# Side-chain swaps in an antibody Fv against an ArnR1-like winged helix-turn-helix protein

The site on this target, an ArnR1-like winged helix-turn-helix domain-containing protein from Chlamydiota, posed a problem of mixed chemistry. Its largely helical surface placed leucines, isoleucines and a phenylalanine beside acidic, basic and amide side chains. A binder had to cover nonpolar surface while leaving the polar groups either paired or open to water.

Target sequence: MSHKAHTADERFIICAYQALEALNDKEAPLNFYQVGEKAGITHKGVKAICKLLIQANFIKKISDEEIYLTQNGEQLALRLLDE

Starting Fv: VH: EVQLVESGGGLVKPGGSLRLSCAASGFTFSDYSMHWVRQTPEKRLEWVATINPDGSEKYFPDSVKGRFTISRDNAKNSLYLQMNSLRAEDTAVYYCARQDNGDSNNNINGMSVWGQGTTVTVSS VL: DIVMTQTPLSLSVTPGQPASISCKSSQRSEFRLAELLLNWYLQKPGQSPQLLIYYLSDRLSGVPDRFSGSGSGTDFTLKISRVEAEDVGVYYCMQLHDYIYTFGGGTKVEIK

Computed backbone of the complex, before any changes:
């Protein structure tokens, strides 16, 4: 058996997906600071991660604090959870 | 048919300025991030600018930051690159490229559509 | 400064034989997901670059399954299981690394 610890950026995507599961709404807006807190990420760290994830189209920015998880982001989260 | 057509290239002296244009057709231009990528005479590819769909976010490598400006006019389906303080090392073929971020039919992530390029020569 | 180094610089292949192209990043990203943000482009003679592989290993529609991408950390590979005449051109890797898009120097593939 082996498992890998997820890095902060990976944990963010996983936690975003899990937040949507809890809301039962895949298209719900999420507060990315709140997602970051669940993933154990500082507010400065979460801003850096979101900048990359937006460029990579794993999330889309709605406002200064809100994002959507994209279809690509959902597929990434599912892949990471299956590892 | 999806197309990107660059224009505005030419010969310019060091220290000069040039404005490149890219005309987009066959897709909803305002939905896509856009890039400028250049190819040097040595055939190296170098990314030079990115702009997001509404134009609110712009990214540049250090080599051109402060000298180049990227802009878009979504009403005219046009992308622009303003190049100032040009140097010999800016000599290249300049491509505009569309970032594909997927849609209902695919999950593509990459520079999936490229123009034919416009040549910029910076020489004394 | 991030550099993507490709080897070999050129490759001359008998049709039907395999080819392998290495792409190595000069430094690891602080973001593990940058390992997925590795694309491969092909520039055929006289043409603009075209996307082949995105997200490390996903083939663009119409790209034959003889092309495969892989890698992790700083080391990435494009393999062509059986090179054909239409595969001739220059192959470039590209990574989104710390908000910067960086292309490799290119690998020219030719037919013997």
């Amino acid at each position: 058996m082996s498992h890998k610890a997820h890095t902060a950026d990976e944990r963010f995507i996983i936690c975003a997906y899990q937040a949507l599961e809890a809301l039962n709404d895949k298209e719900a807006p999420l507060n990315f600071y709140q997602v970051g807190e669940k993933a154990g990420i500082t507010h400065k760290g979460v801003k850096a991660i979101c900048k990359l994830l937006i460029q990579a189209n794993f999330i889309k920015k709605i406002s200064d604090e809100e994002i959507y998880l994209t279809q690509n982001g959902e597929q990434l989260a599912l892949r990471l959870l299956d590892e | 048919e999806v197309q990107l057509v660059e224009s505005g290239g030419g010969l310019v002296k060091p220290g000069g300025s040039l404005r490149l244009s890219c005309a987009a057709s066959g897709f909803t231009f305002s939905d896509y991030s856009m890039h400028w990528v250049r190819q040097t005479p040595e055939k190296r590819l170098e990314w030079v600018a990115t702009i997001n769909p509404d134009g609110s976010e712009k990214y540049f490598p250090d080599s051109v930051k402060g000298r180049f400006t990227i802009s878009r006019d979504n009403a005219k389906n046009s992308l622009y690159l303003q190049m100032n303080s040009l140097r010999a090392e800016d000599t290249a073929v300049y491509y505009c490229a569309r970032q594909d971020n997927g849609d209902s039919n695919n999950n593509i992530n990459g520079m999936s559509v490229w123009g034919q390029g416009t040549t910029v020569t910076v020489s004394s | 400064d991030i550099v993507m180094t490709q080897t070999p610089l050129s490759l001359s292949v008998t049709p039907g034989q395999p080819a392998s192209i290495s792409c190595k990043s000069s430094q690891r990203s602080e973001f593990r997901l940058a390992e997925l943000l590795l694309n491969w482009y092909l520039q055929k003679p006289g043409q603009s670059p075209q996307l082949l592989i995105y997200y490390l290993s996903d083939r663009l529609s119409g790209v034959p399954d003889r092309f495969s991408g892989s890698g992790s950390g700083t080391d990435f590979t494009l393999k062509i299981s059986r090179v054909e005449a239409e595969d001739v051109g220059v192959y470039y890797c590209m990574q989104l690394h710390d908000y910067i898009y960086t292309f490799g120097g290119g690998t020219k593939v030719e037919i013997k």

Every structure and outcome here was computed, and no binding was measured. Residues are numbered sequentially along each chain, and those of the antibody are marked heavy or light. Each step compared one swap with the template, the best design up to that point.

## Step 1: light L37→I

Light L37→I, in CDR-L1, was predicted to diminish binding. Leucine had lain against target L52, A56 and F58, whereas isoleucine reached only A56. Branching nearer the backbone probably suited this nonpolar patch less well, and a new contact between light Y99 and target Q55 did not compensate. Leucine stayed.

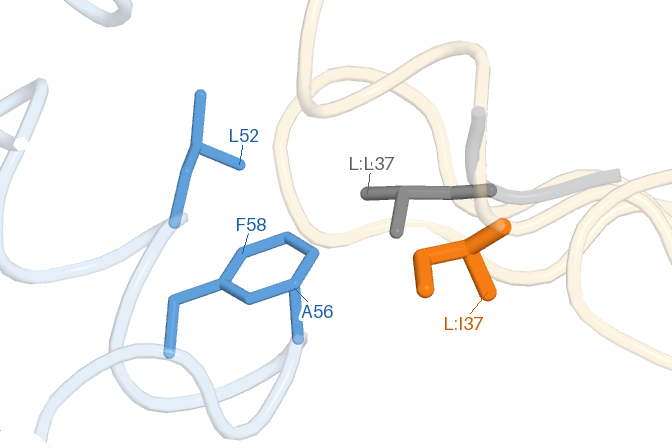
Light L37→I beside target L52, A56 and F58, with the old side chain gray, the new one orange and target residues blue. Here and below, any dashes link polar atoms that lie close in one sampled model; the discussion ignores those that don't recur across predictions.

## Step 2: heavy I108→M

Predicted affinity was essentially unchanged by heavy I108→M in CDR-H3. Both side chains only grazed target N72, so the more flexible methionine apparently found nothing further to engage. The template was kept.

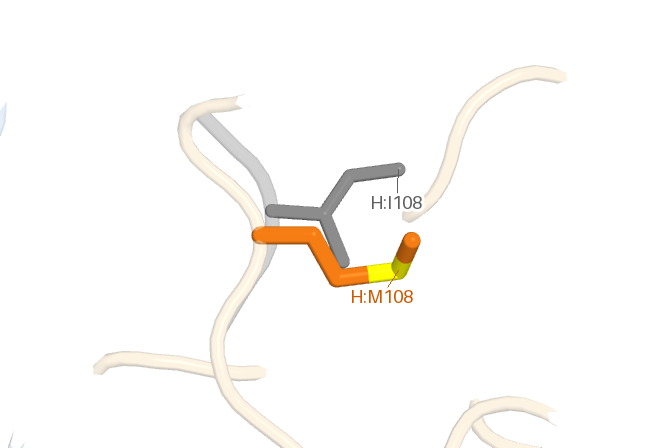
Heavy I108→M, with no target residue near enough to be drawn.

## Step 3: light F31→A

Light F31→A, in CDR-L1, was level with the template by the score and was not adopted. The ring had covered target D9, A48, I49 and L52, of which alanine retained only D9. Elsewhere, light D58 and D98 gained salt bridges to target R79 and K51, while light R32 lost its bridge to target E10 and heavy N109 its hydrogen bond to target A56. This redistribution may have masked the loss of the ring.

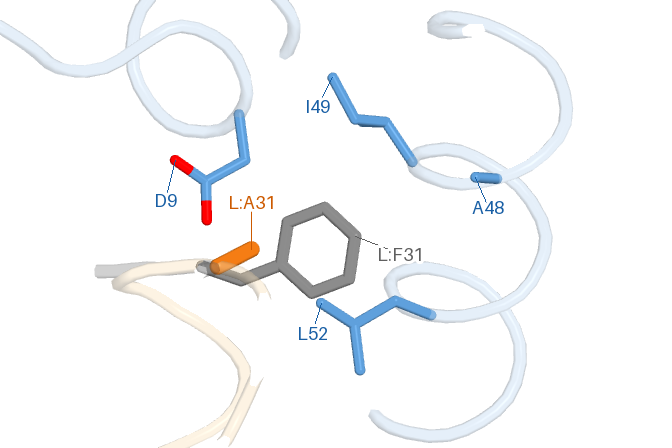
Light F31→A with target D9, A48, I49 and L52.

## Step 4: light L36→D

The CDR-L1 swap light L36→D was expected to reduce affinity and was set aside. Leucine had only brushed target L76 and R79, but aspartate made no stable contact at all, even with the arginine. Light L37 also lost target L52, and heavy Y59 lost target K51. An unpaired carboxylate was probably a poor neighbor for the nonpolar patch.

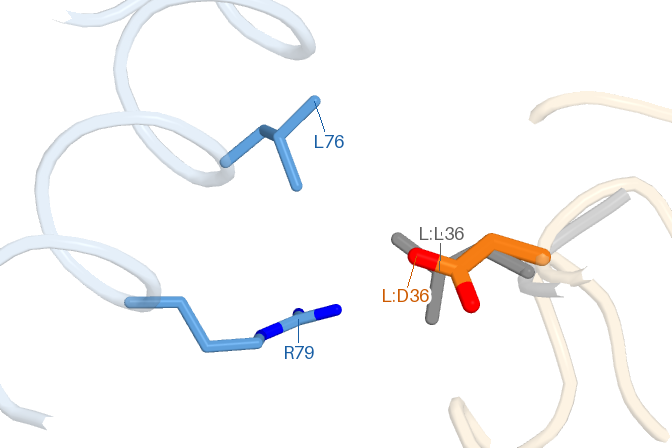
Light L36→D with target L76 and R79.

## Step 5: light R32→S

Light R32→S, in CDR-L1, left predicted binding about the same. Arginine had formed a salt bridge with target E10 but lay near the like charge of target K4. Serine kept the backbone hydrogen bond to target D9 and added hydrogen bonds to T7, D9 and E10, apparently an even trade. Arginine remained in the template.

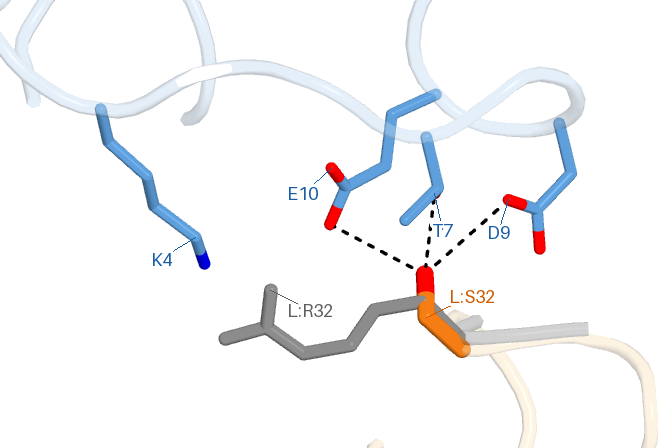
Light R32→S with target K4, T7, D9 and E10.

## Step 6: light L33→R

Predicted affinity was far lower with light L33→R in CDR-L1. Leucine had rested against target D9, E10 and L76. Arginine gained a salt bridge to E10, but stopped packing against D9 and brought its charge close to target R79. Neighboring light R32 also lost its backbone hydrogen bond to target D9. Repulsion and a disturbed loop probably outweighed the new ion pair, and leucine was retained.

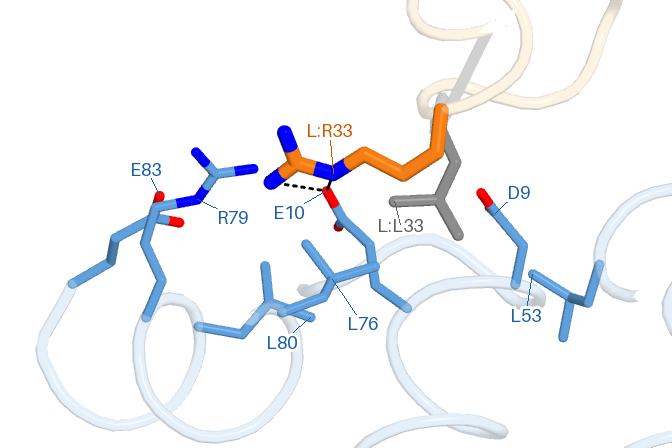
Light L33→R with target residues including D9, E10, L76 and R79.

## Step 7: heavy N101→W

Heavy N101→W, in CDR-H3, was expected neither to help nor to hurt. Tryptophan stayed against target N57 but lacked the backbone hydrogen bond made with asparagine in place, and light Y55 lost its hydrogen bonds to target A56 and N72. The contacts did not explain why these losses were tolerated. The swap was not kept.

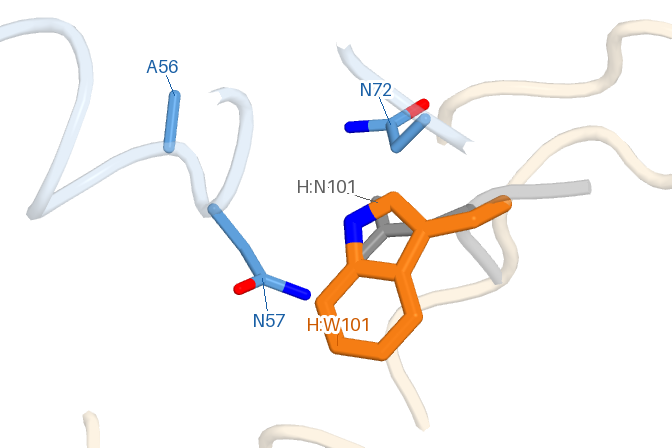
Heavy N101→W with target A56, N57 and N72, the old binder superimposed on the new pose.

## Step 8: heavy N101→D

Heavy N101→D was comparable to the template by the score. Aspartate, close to asparagine in shape, preserved both the packing and the backbone hydrogen bond with target N57. The added charge seemed to matter little, and the template stood.

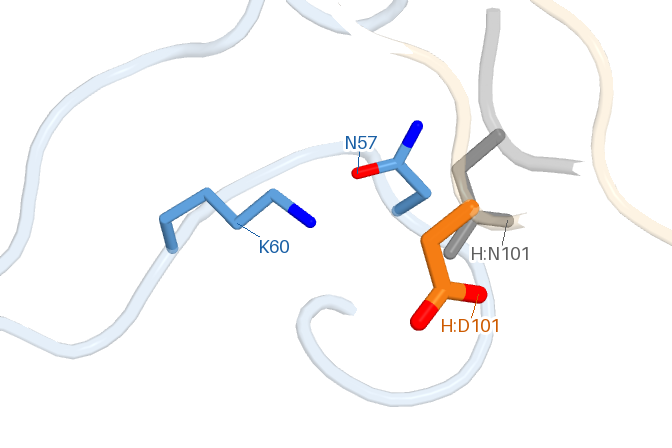
Heavy N101→D with target N57 and K60.

## Step 9: heavy N101→H

No appreciable change in binding was predicted for heavy N101→H. Histidine held the backbone hydrogen bond to target N57 but gave up the packing, which suggested that this side-chain contact contributed little. Asparagine stayed.

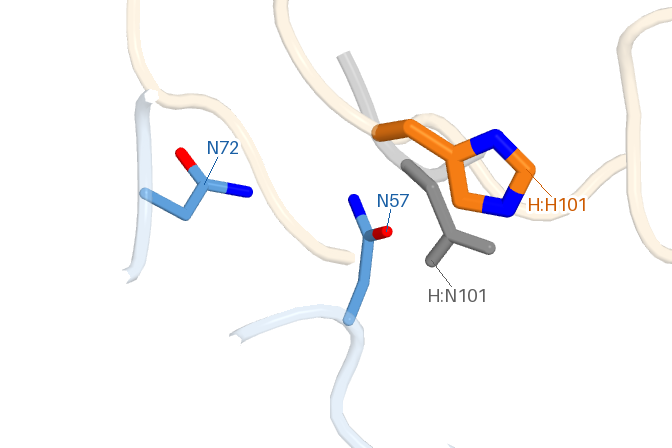
Heavy N101→H with target N57 and N72.

## Step 10: heavy Y59→W

Heavy Y59→W, in CDR-H2, was predicted to boost binding and entered the template. Tyrosine had leaned on target K51 and Q55, whereas the larger indole met I54 and Q55, and the pose shifted. Target R79 gained packing from light Y55 and a salt bridge from light D58, although hydrogen bonds to target N57 and A56 were lost, as was the contact of light L37 with target L52. The benefit could have come from the nonpolar contact with I54, the new pose, or both.

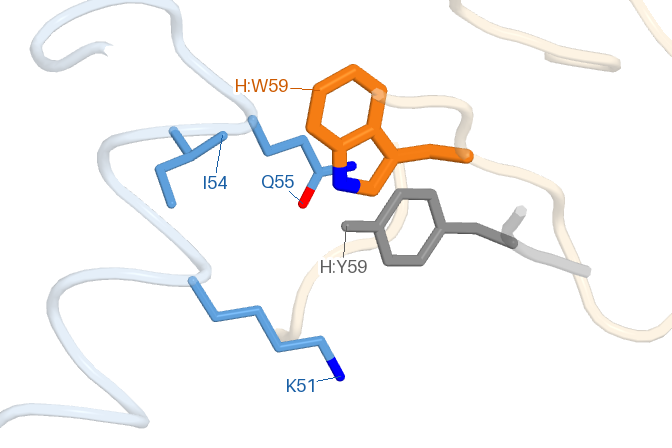
Heavy Y59→W with target K51, I54 and Q55.

## Step 11: light Y55→N

Against the new template, light Y55→N in CDR-L2 was inferior by the score. The ring had pressed against target F58 and R79, while asparagine merely skimmed N72. Heavy N107 picked up contacts with target Q71 and N72, but these apparently could not replace a broad aromatic face. Tyrosine was kept.

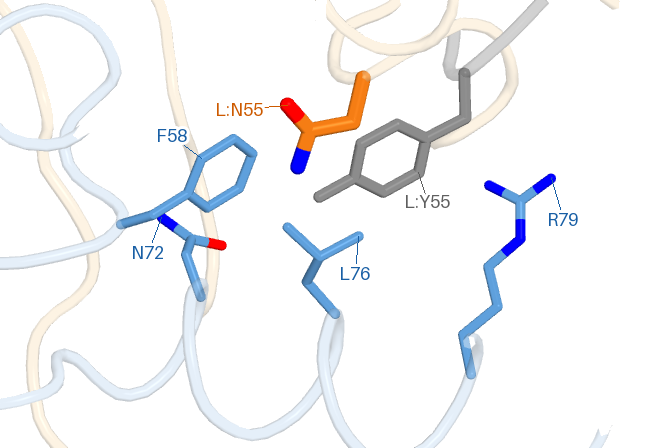
Light Y55→N with target F58, N72, L76 and R79.

## Step 12: light L96→N

Light L96→N, in CDR-L3, was expected to enhance affinity and was carried forward. Leucine had contacted target L52, Q55 and A56, yet asparagine scarcely reached Q55. The pose shifted again, bringing light A34 onto target L52 and light L36 onto target F58 and L76. Meanwhile, heavy W59 left target I54 and Q55, and light L37 left F58. The smaller, polar residue may have acted indirectly, by letting CDR-L1 settle differently on the nonpolar patch.

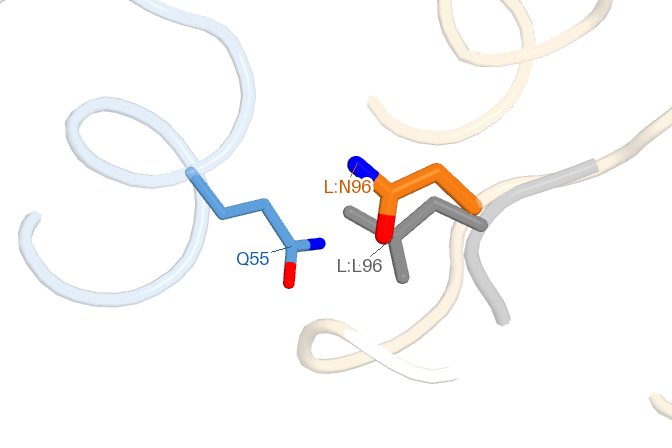
Light L96→N with target Q55, the old binder superimposed on the new pose.

## Step 13: light R32→K

Predicted affinity was higher with light R32→K, which joined the template. Arginine by now lacked its salt bridge to target E10 but still lay near target K4. Lysine kept the packing against target T7 and E10 and the backbone hydrogen bond to D9, without that close approach of like charges. Serine had also avoided K4, with no gain on the earlier template, so relief from repulsion was at most a partial explanation.

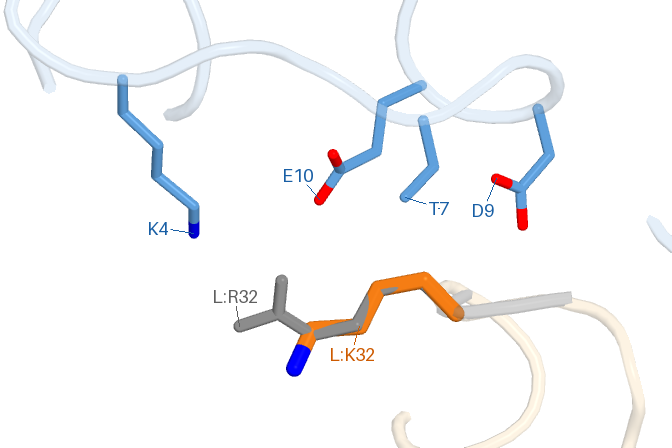
Light R32→K with target K4, T7, D9 and E10.

## Step 14: light F31→K

Light F31→K was predicted to diminish binding sharply, and phenylalanine stayed. Lysine still touched target D9 and L52 but lost A48 and I49. Because alanine had been tolerated, the cost may have come more from placing a charge on nonpolar surface than from removing the ring, although the two swaps were made on different templates.

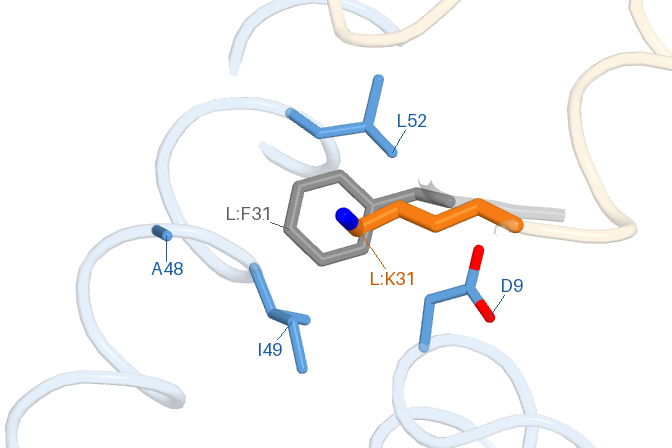
Light F31→K with target D9, A48, I49 and L52.

## Step 15: heavy N107→S

Heavy N107→S, in CDR-H3, roughly matched the template by the score and was not adopted. Both residues made a backbone hydrogen bond with target N72, an interaction that probably asked little of the side chain.

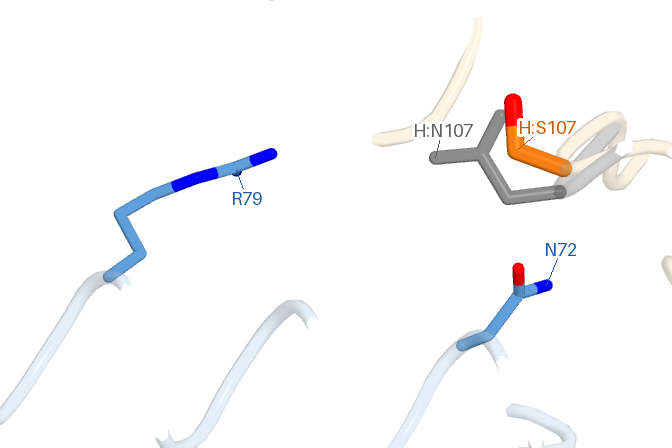
Heavy N107→S with target N72 and R79.

## Step 16: light Y99→F

Light Y99→F, in CDR-L3, was expected to leave affinity much as it was. Either ring lay against target Q55, although light N96 lost its own packing there after the swap. The hydroxyl appeared dispensable in this pose, but the template kept tyrosine.

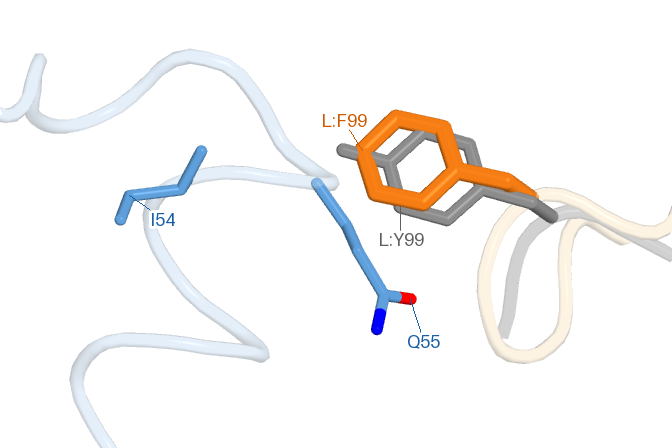
Light Y99→F with target I54 and Q55.

## Step 17: heavy N101→Q

Predicted affinity held steady with heavy N101→Q. The longer amide still contacted target N57, and a hydrogen bond to target K60 replaced the backbone bond to N57. The exchange appeared to be even, and the swap was not retained.

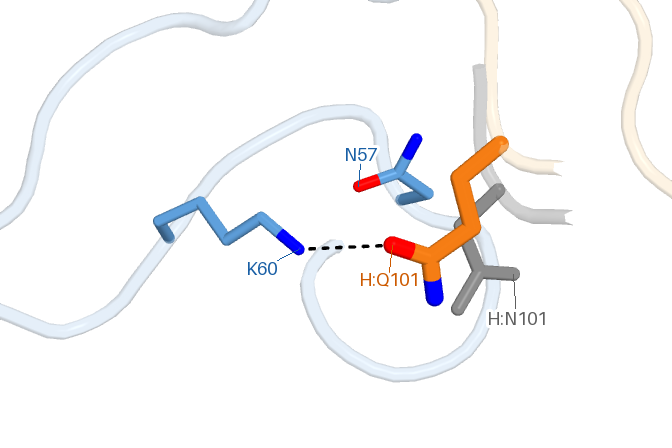
Heavy N101→Q with target N57 and K60.

## Step 18: heavy N105→M

Heavy N105→M, in CDR-H3, was about neutral by the score and was left out. Both residues made only glancing contact with target Q71, probably too little for their different polarity to matter.

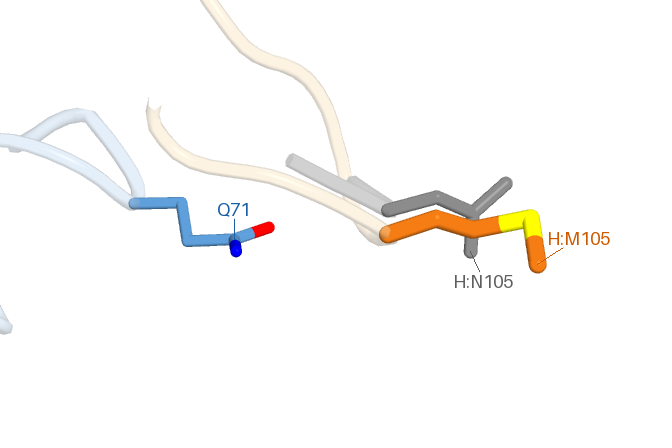
Heavy N105→M with target Q71.

## The design with heavy Y59→W, light L96→N and light R32→K

The highest-ranked variant carried these three swaps. It was far superior to the starting Fv by the score, and its interface was predicted with confidence.

Final Fv: VH: EVQLVESGGGLVKPGGSLRLSCAASGFTFSDYSMHWVRQTPEKRLEWVATINPDGSEKWFPDSVKGRFTISRDNAKNSLYLQMNSLRAEDTAVYYCARQDNGDSNNNINGMSVWGQGTTVTVSS VL: DIVMTQTPLSLSVTPGQPASISCKSSQRSEFKLAELLLNWYLQKPGQSPQLLIYYLSDRLSGVPDRFSGSGSGTDFTLKISRVEAEDVGVYYCMQNHDYIYTFGGGTKVEIK

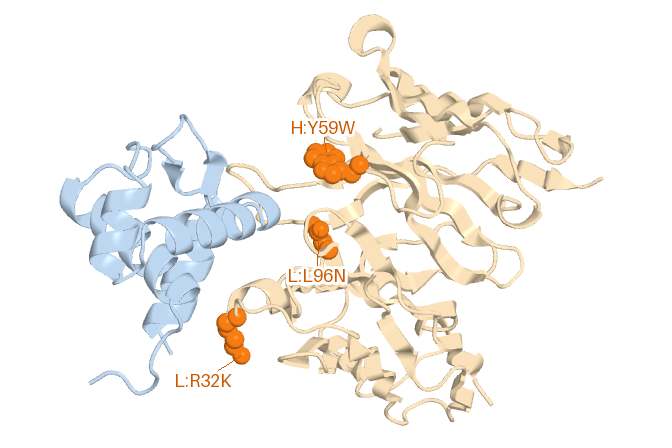
The whole final complex, with the target pale blue, the binder pale orange and side chains that differ from the start as orange spheres.

The predictions favored an interface carried mainly by the light chain. Nonpolar side chains at light F31, L33, A34, L36 and L37 covered target A48, I49, L52, A56, F58 and L76, supported by the aromatic ring of light Y55. Polar contacts surrounded them: light K32 and L33 made backbone hydrogen bonds to target D9, light D58 and D98 paired with target R79 and K51, and light N96 hydrogen-bonded to target Q55 in the final model.

Lysine was preferred at light 32, asparagine over leucine at light 96, and tryptophan at heavy 59, although that ring had no steady contact in the final model. Heavy 101, 105, 107 and 108 accepted every replacement tried, with no gain. The predictions argued against isoleucine at light 37 and against trading the ring at light 55 for a small amide. Above all, they favored keeping charge out of the nonpolar positions light 31, 33 and 36, even where an oppositely charged target residue lay close by.